User: The target is a MobA/MobL domain-containing protein from Methylobacteriaceae. How does this minibinder sit on it?

Target: MPMRMDGAEFRNGWREGYDVDGTKVVVEARHFRRNRPPTPHEHVVQMMRGRGPGMAQDPVYEWGASLGDGRLGRCTIRPTPSGMFQVAGLRHLYRTVEEAARGWAVPIVARATEAARLQTERASAERTAGPRP

Starting design: MTKEEMSKMIAIYLLEKIYDKLSVIQNKILFNAPNPFSPEIQKIIRKIEKIKDIIDELKELLQ

Modelled complex:
């Protein structure tokens, strides 16, 4: 089934920012065209139009998501044939690009926040416990 | 299609596969580290990101 491409996230220049527990997440459209060999039908059409031999080109829809202005990591979000969205390297399917970006970023930020909290608790415990003999 | 064009297309395809595998590795690191933002983990992430940037540069040169 062909994917519908009328959402705002499919437009050139689309960019959105989200806050995840104090960490900035930015999603940006990075669409491009990819060369491939033409099908026999495409080859015939090219010849009928007076074009020389050449590659066919397919649009590729991708979104780049960045965490902390890219300093804390980046990922790629791609559409699936079912019209869902998937973070490269993760299996979960999301209904929107925003949901994919959040599905990626939220667990990472949550782990970092908890680690920072535990470190602060250890530091405080060391100060109140005093010097160790 | 020329042999040169085919070779470039294959090389770009393989570079994209490597990029995707790096993303898998990166996500396994980020999702399993006790602190993904620690200096040690972020050093590894930056190296993976640098490799991804180099792959993008190689793909551009092969166009």
């Amino acid at each position: 089934m062909p994917m519908r491409m009328d959402g705002a996230e499919f437009r050139n220049g689309w960019r959105e920012g989200y806050d995840v527990d104090g960490t900035k997440v930015v999603v940006e459209a990075r669409h491009f065209r990819r060369n491939r060999p033409p099908t026999p039908h495409e080859h015939v059409v090219q010849m009928m139009r007076g074009r020389g031999p050449g590659m066919a080109q397919d649009p590729v829809y991708e979104w780049g998501a960045s965490l902390g202005d890219g300093r804390l990591g980046r990922c790629t979000i791609r559409p699936t044939p079912s019209g869902m969205f998937q973070v490269a390297g993760l299996r979960h399917l999301y209904r929107t690009v925003e949901e994919a970006a959040r599905g990626w970023a939220v667990p990472i930020v949550a782990r970092a926040t908890e680690a920072a909290r535990l470190q602060t608790e250890r530091a405080s415990a060391e100060r109140t416990a005093g010097p160790r003999p | 299609m020329t042999k040169e064009e085919m070779s470039k297309m294959i090389a770009i395809y393989l570079l994209e596969k490597i990029y995707d595998k790096l993303s898998v590795i990166q996500n396994k690191i980020l999702f399993n580290a006790p602190n993904p933002f620690s200096p040690e983990i972020q050093k590894i992430i930056r190296k993976i990101e640098k490799i991804k940037d180099i792959i993008d540069e190689l793909k551009e040169l092969l166009q």

Advisor: All structures and outcomes here are computed, so real binding may differ. The binder has two helices joined by a loop. Its F31, P36 and F37 cover a hydrophobic patch around target I108, while its acidic residues pair with target R34, R74 and R78. Each mutant is compared with the template, the best design so far. Replaced residues are always the binder's, and the partners they touch are the target's.

User: M1 touches M55, and P36 rests on I108, R111 and A112. Is M1L with P36F a gain, a loss or neutral?

Advisor: A large predicted loss. No reliable pose emerges. Phenylalanine may be too bulky for proline's place, though M1L could contribute.

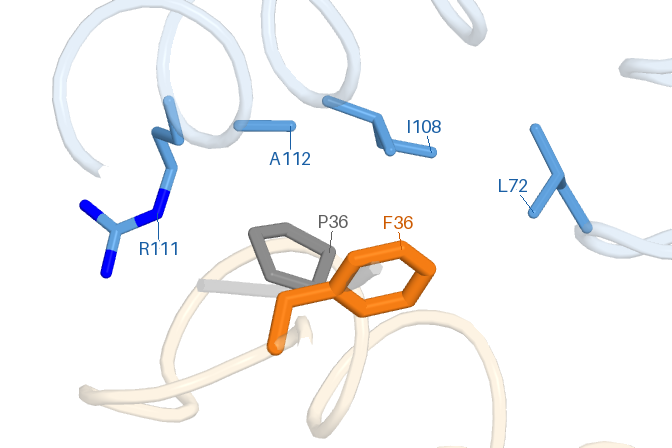
P36F overlaid on the earlier pose near I108, R111 and A112, with the old side chain gray, the new orange and target residues blue. Dashes in these pictures mark polar contacts in a single prediction; the text goes by what most predictions agree on, which may be fewer bonds.

User: E49 forms a salt bridge with R74, and K59 has no steady partner. Would E49R with K59Y compromise the hold?

Advisor: Unlikely; the modelled hold tightens, and this becomes the template. Y59 lies against target N35 and R36, perhaps outweighing the like charges of binder R49 and target R74.

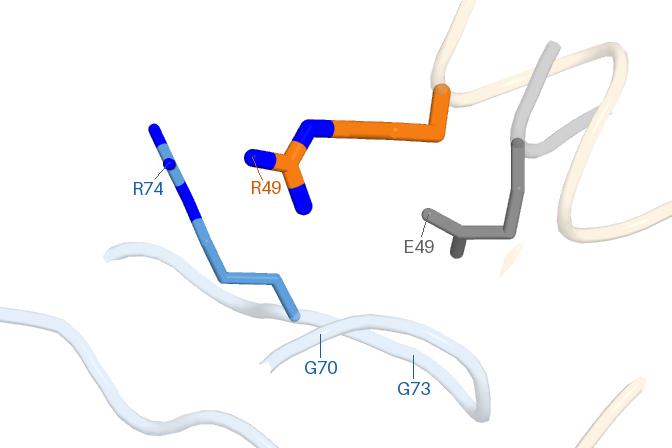
E49R beside target G70, G73 and R74.

User: S23 has no regular contact, while F31 covers L90, W104, P107 and I108. Characterise S23D with F31Q.

Advisor: Neutral: predicted binding is about the same, so the template stays. D23 hydrogen-bonds to T76. Q31 still reaches L90 and I108 and bonds to the W104 backbone, possibly compensating for the missing ring.

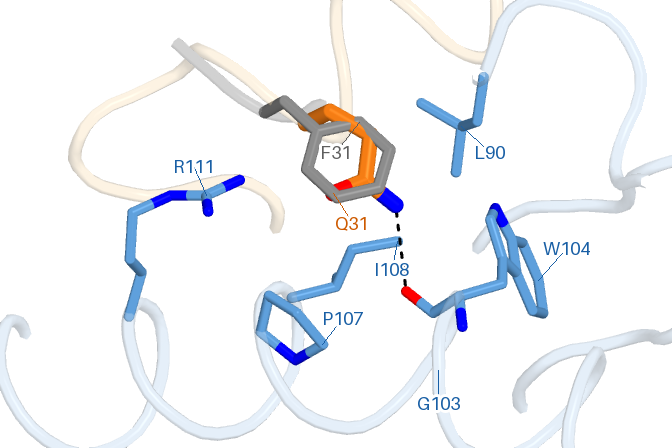
F31Q among target L90, W104, P107 and I108.

User: N27 hydrogen-bonds to W104 and the A88 backbone, and E60 touches target N35. What's the verdict on N27K with E60I?

Advisor: Unfavourable, with much weaker predicted binding and no dependable pose. Lysine probably cannot reproduce the short amide's bonds, but E60I may also matter.

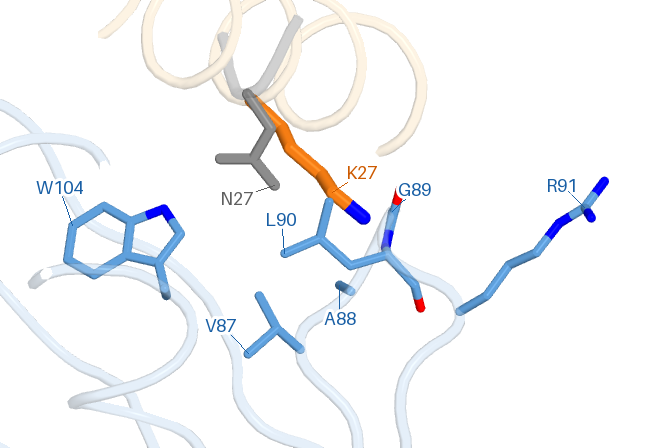
N27K overlaid on the earlier pose near target A88 and W104.

User: Y19 touches R34, F31 fills its patch, and Y59 meets target N35 and R36. Can I order Y19K, F31Y and Y59K together without losing binding?

Advisor: No, binding is predicted to drop. Y31 keeps the ring's contacts, but neither lysine finds a partner, and salt bridges to target R34 disappear. Positive charge probably suits this arginine-rich stretch poorly.

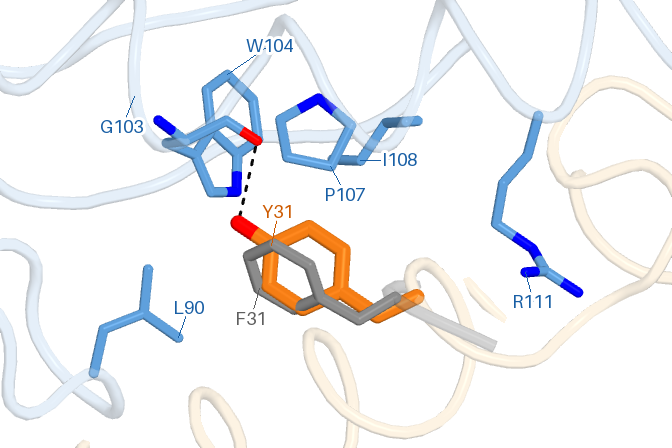
F31Y against target L90, W104, P107 and I108.

User: I12 touches target P37, and F31 sits against W104 and its neighbours. Would I12L with F31G make a poorer binder?

Advisor: Yes, a poorer one in the model. L12 loses P37 and G31 only grazes R111, so lost packing is the likely cause.

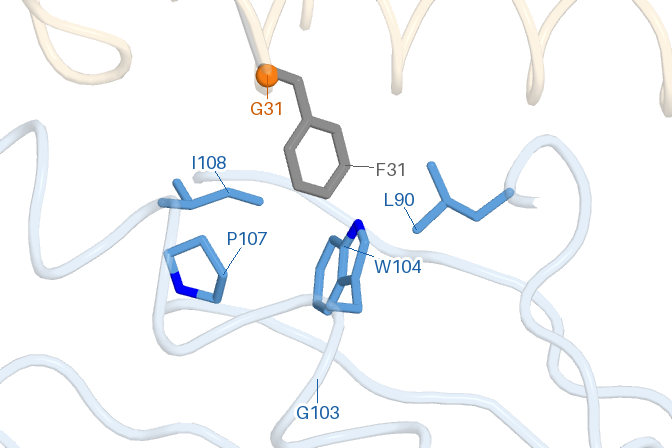
F31G beside target L90, W104 and I108.

User: A33's backbone bonds to R111, and R49 sits near R74. How would you label A33L with R49M?

Advisor: A large computed loss, with no trustworthy pose. Leucine may crowd the binder's loop, though its effect cannot be separated from methionine's.

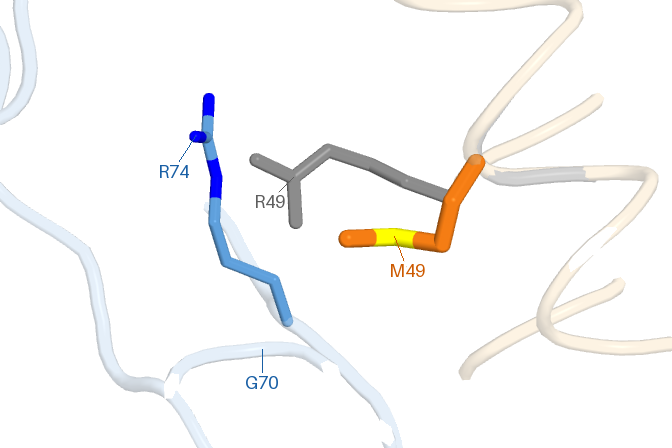
R49M overlaid on the earlier pose near target G70 and R74.

User: F31 lies on the hydrophobic patch, and binder N35 touches A115. Would F31L with N35Y loosen the hold?

Advisor: Yes, severely, the model suggests. It finds no convincing pose. The mutant with glutamine at 31 holds its own, so I suspect tyrosine disrupts the loop, but contacts cannot settle it.

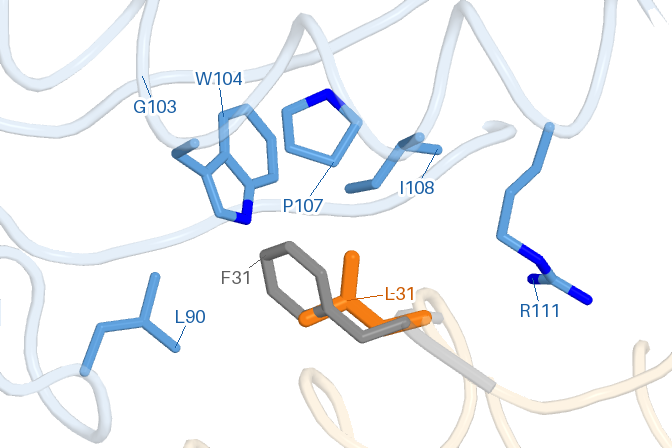
F31L with target L90, W104 and I108.

User: E16 pairs with R34 and R36, Y19 touches R34, and F37 nestles among V20, V25, L72, I108, V109 and A112. What is the effect of E16D, Y19H and F37V?

Advisor: Unfavourable: predicted binding suffers greatly, and placement becomes uncertain. Valine probably underfills F37's pocket, while the other replacements may weaken the grip on R34.

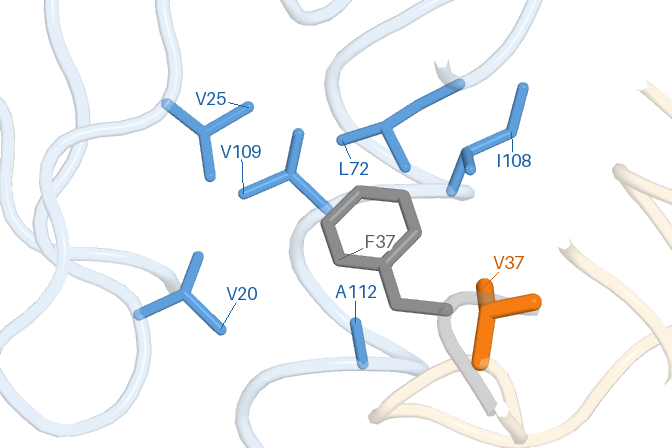
F37V overlaid on the earlier pose among target V20, V25, L72 and I108.

User: L30 leans on I108, and A33's backbone holds R111. Your verdict on L30V with A33L?

Advisor: Unfavourable, with far weaker computed binding and no reliable pose. Both mutants carrying A33L fare this way, hinting that the position needs a small residue.

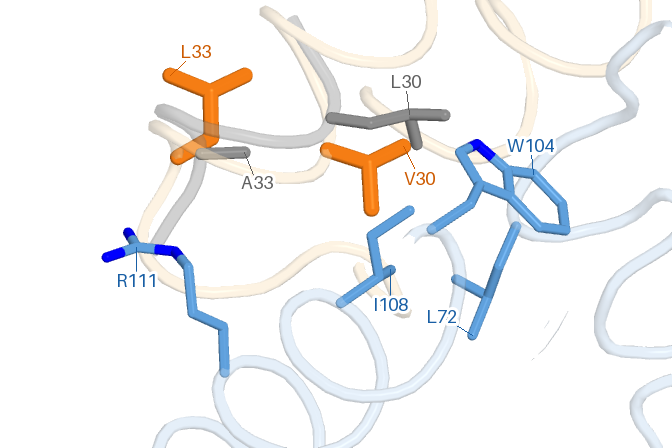
L30V and A33L near target I108 and R111.

User: S23 lacks a steady partner, and R49 faces R74. Can I safely order S23D with R49N?

Advisor: Yes, modelled binding improves, making this the template. D23 hydrogen-bonds to T76 and N49 to R74, while binder D53 regains its salt bridge with R74. Relieving repulsion plausibly helps, though neither replacement is tested alone.

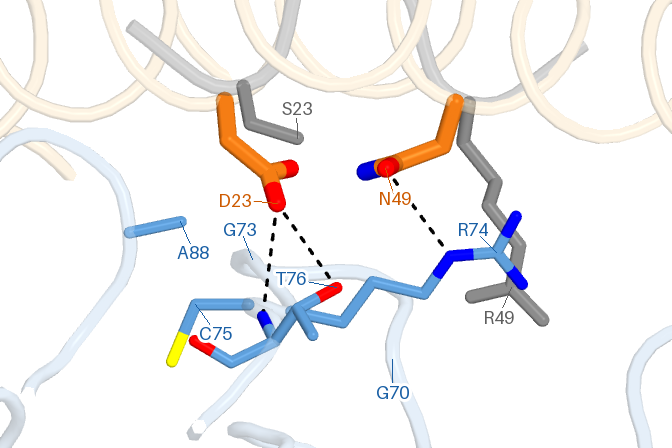
R49N and S23D beside target R74, T76 and A88.

User: I45 brushes R71, L72 and G73, and Y59 rests on target N35 and R36. Suppose I45Y and Y59T are present: is binding poorer?

Advisor: Yes, it is expected to be. Y45 reaches G73 and the R74 backbone, but T59 keeps only R36. Binder D23 and Q26 also lose bonds to the target's backbone, which may outweigh the additions.

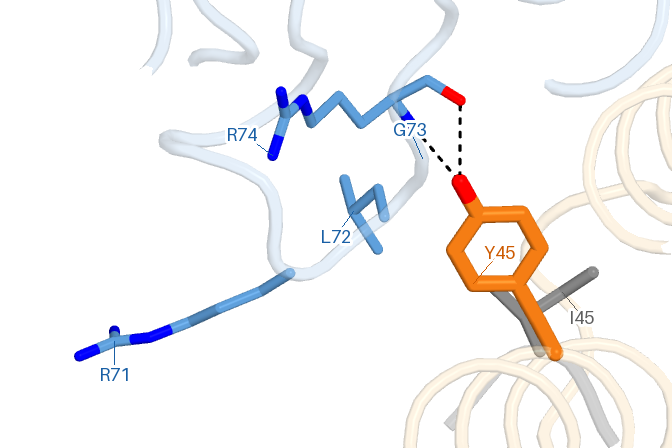
I45Y alongside target R71, L72, G73 and R74.

User: F37 fills its pocket by L72 and I108, and E57 grazes target N35. Gain, loss or neutral for F37V with E57L?

Advisor: A large predicted loss. The binder shifts, and neither new residue keeps a steady contact. F37V recurs in another steep loss, suggesting that the ring anchors the loop.

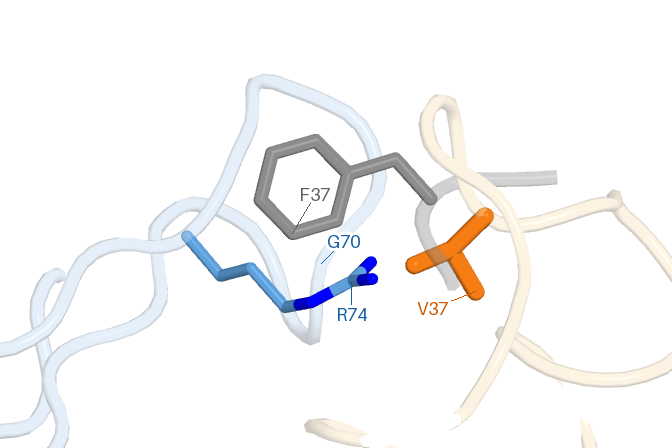
F37V near target G70 and R74, with the old binder laid onto the new pose.

User: I12 touches target P37. E16 pairs with R34 and R78 but lies near E62, and D20 pairs with R78. Would I12T, E16T and D20W compromise the hold?

Advisor: Unlikely; the computed hold tightens, and this mutant becomes the template. W20 spreads over R78, Q86, V87 and A88, T12 touches R36 and P37, and T16 makes only glancing contact. Broad aromatic packing and less repulsion from E62 may together repay the lost salt bridges.

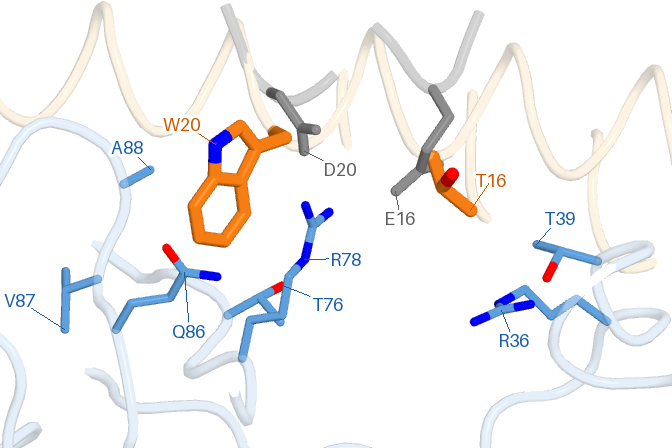
D20W and E16T near target R36, R78, Q86 and A88.

User: L30 touches I108, and E60 packs against target N35 with a backbone bond. Characterise L30A with E60S.

Advisor: Unfavourable: modelled binding suffers. A30 still touches I108 and S60 bonds to N35, but binder F37 loses I108. Leucine may help organise that hydrophobic cluster.

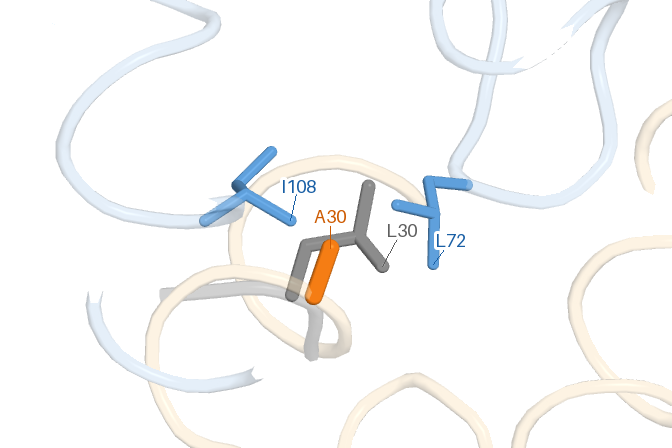
L30A near target L72 and I108.

User: T16 skims R36, T39 and R78, while D23 touches C75 and bonds to the T76 backbone. What's the verdict on T16E with D23S?

Advisor: Unfavourable, with weaker predicted binding. E16 pairs with R34 and R36 but again approaches E62, and S23 only brushes A88. The salt bridges apparently cannot offset that repulsion and the lost bond.

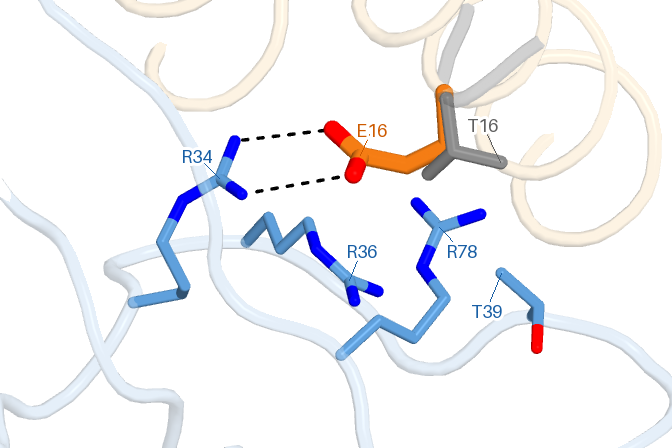
T16E among target R34, R36, T39 and R78.

User: W20 spans R78 and Q86 through A88, and F31 covers the patch at W104. Can I order W20M with F31A without worry?

Advisor: No, binding is expected to fall. M20 retains only R78, and A31 hardly reaches R111. Both probably cover too little surface.

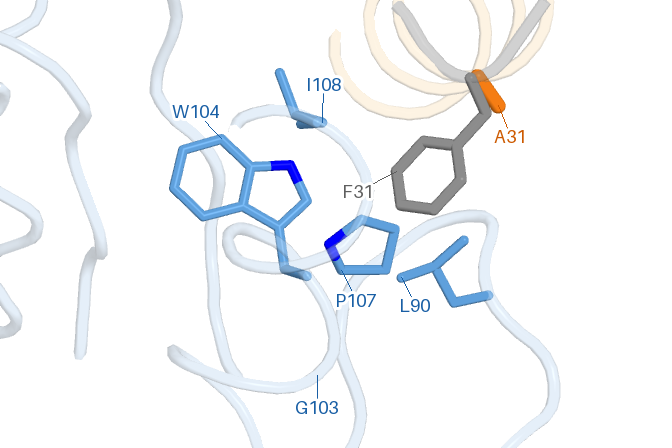
F31A beside target L90, W104 and I108.

User: D53 pairs with R74, Y59 rests on R34 and R36, and E60 holds target N35. Would D53E, Y59L and E60D make a poorer binder?

Advisor: Yes, a far poorer one by prediction. The pose moves and all three lose steady contact. Side-chain length and shape seem to matter even with charge preserved, though no single culprit stands out.

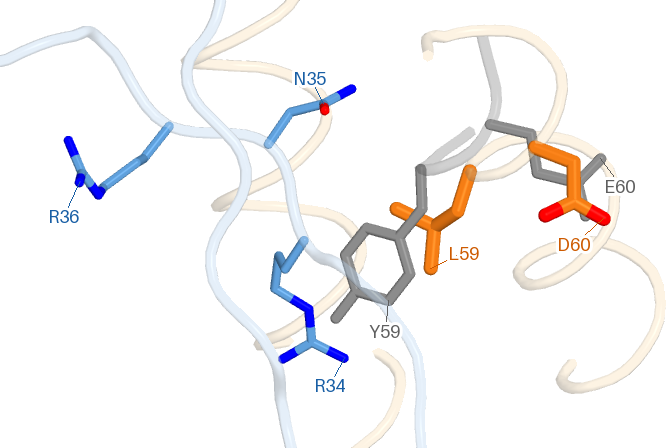
Y59L and E60D near target R34, N35 and R36.

User: Which design comes out best, and what does this target want?

Advisor: The best carries I12T, E16T, D20W, S23D, E49N and K59Y. It has a confidently modelled interface and is predicted to bind far better than the start.

Final design: MTKEEMSKMIATYLLTKIYWKLDVIQNKILFNAPNPFSPEIQKIIRKINKIKDIIDELYELLQ

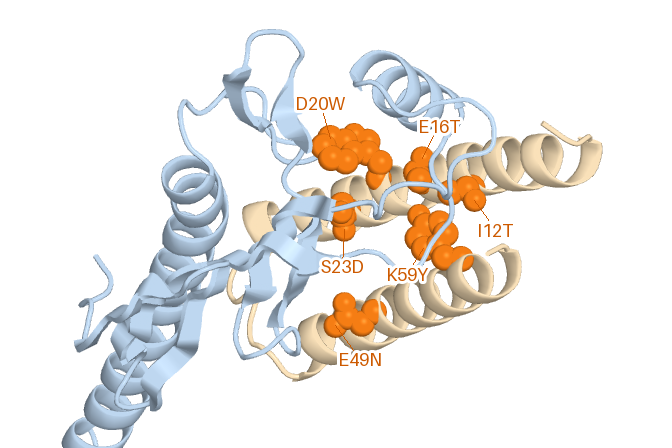
The final complex, with the target pale blue, the binder pale orange and side chains that differ from the start as orange spheres.

The predictions favor hydrophobic coverage around target I108 from binder L30, F31, P36 and especially F37, with glutamine apparently tolerated at 31. They also favor aromatics beside target arginines: binder W20 at R78, and Y59 at R34 and R36. Short polar side chains suit the exposed backbone, with binder D23 at target T76, N27 at A88, and N49 near R74, which binder D53 pairs with.

They argue against bulk at binder positions 33, 35 and 36, shrinking 30 or 37, tiny residues at 31, lysine at 19, 27 or 59, and glutamate at 16 near target E62. Because the replacements come in groups, each preference remains an inference.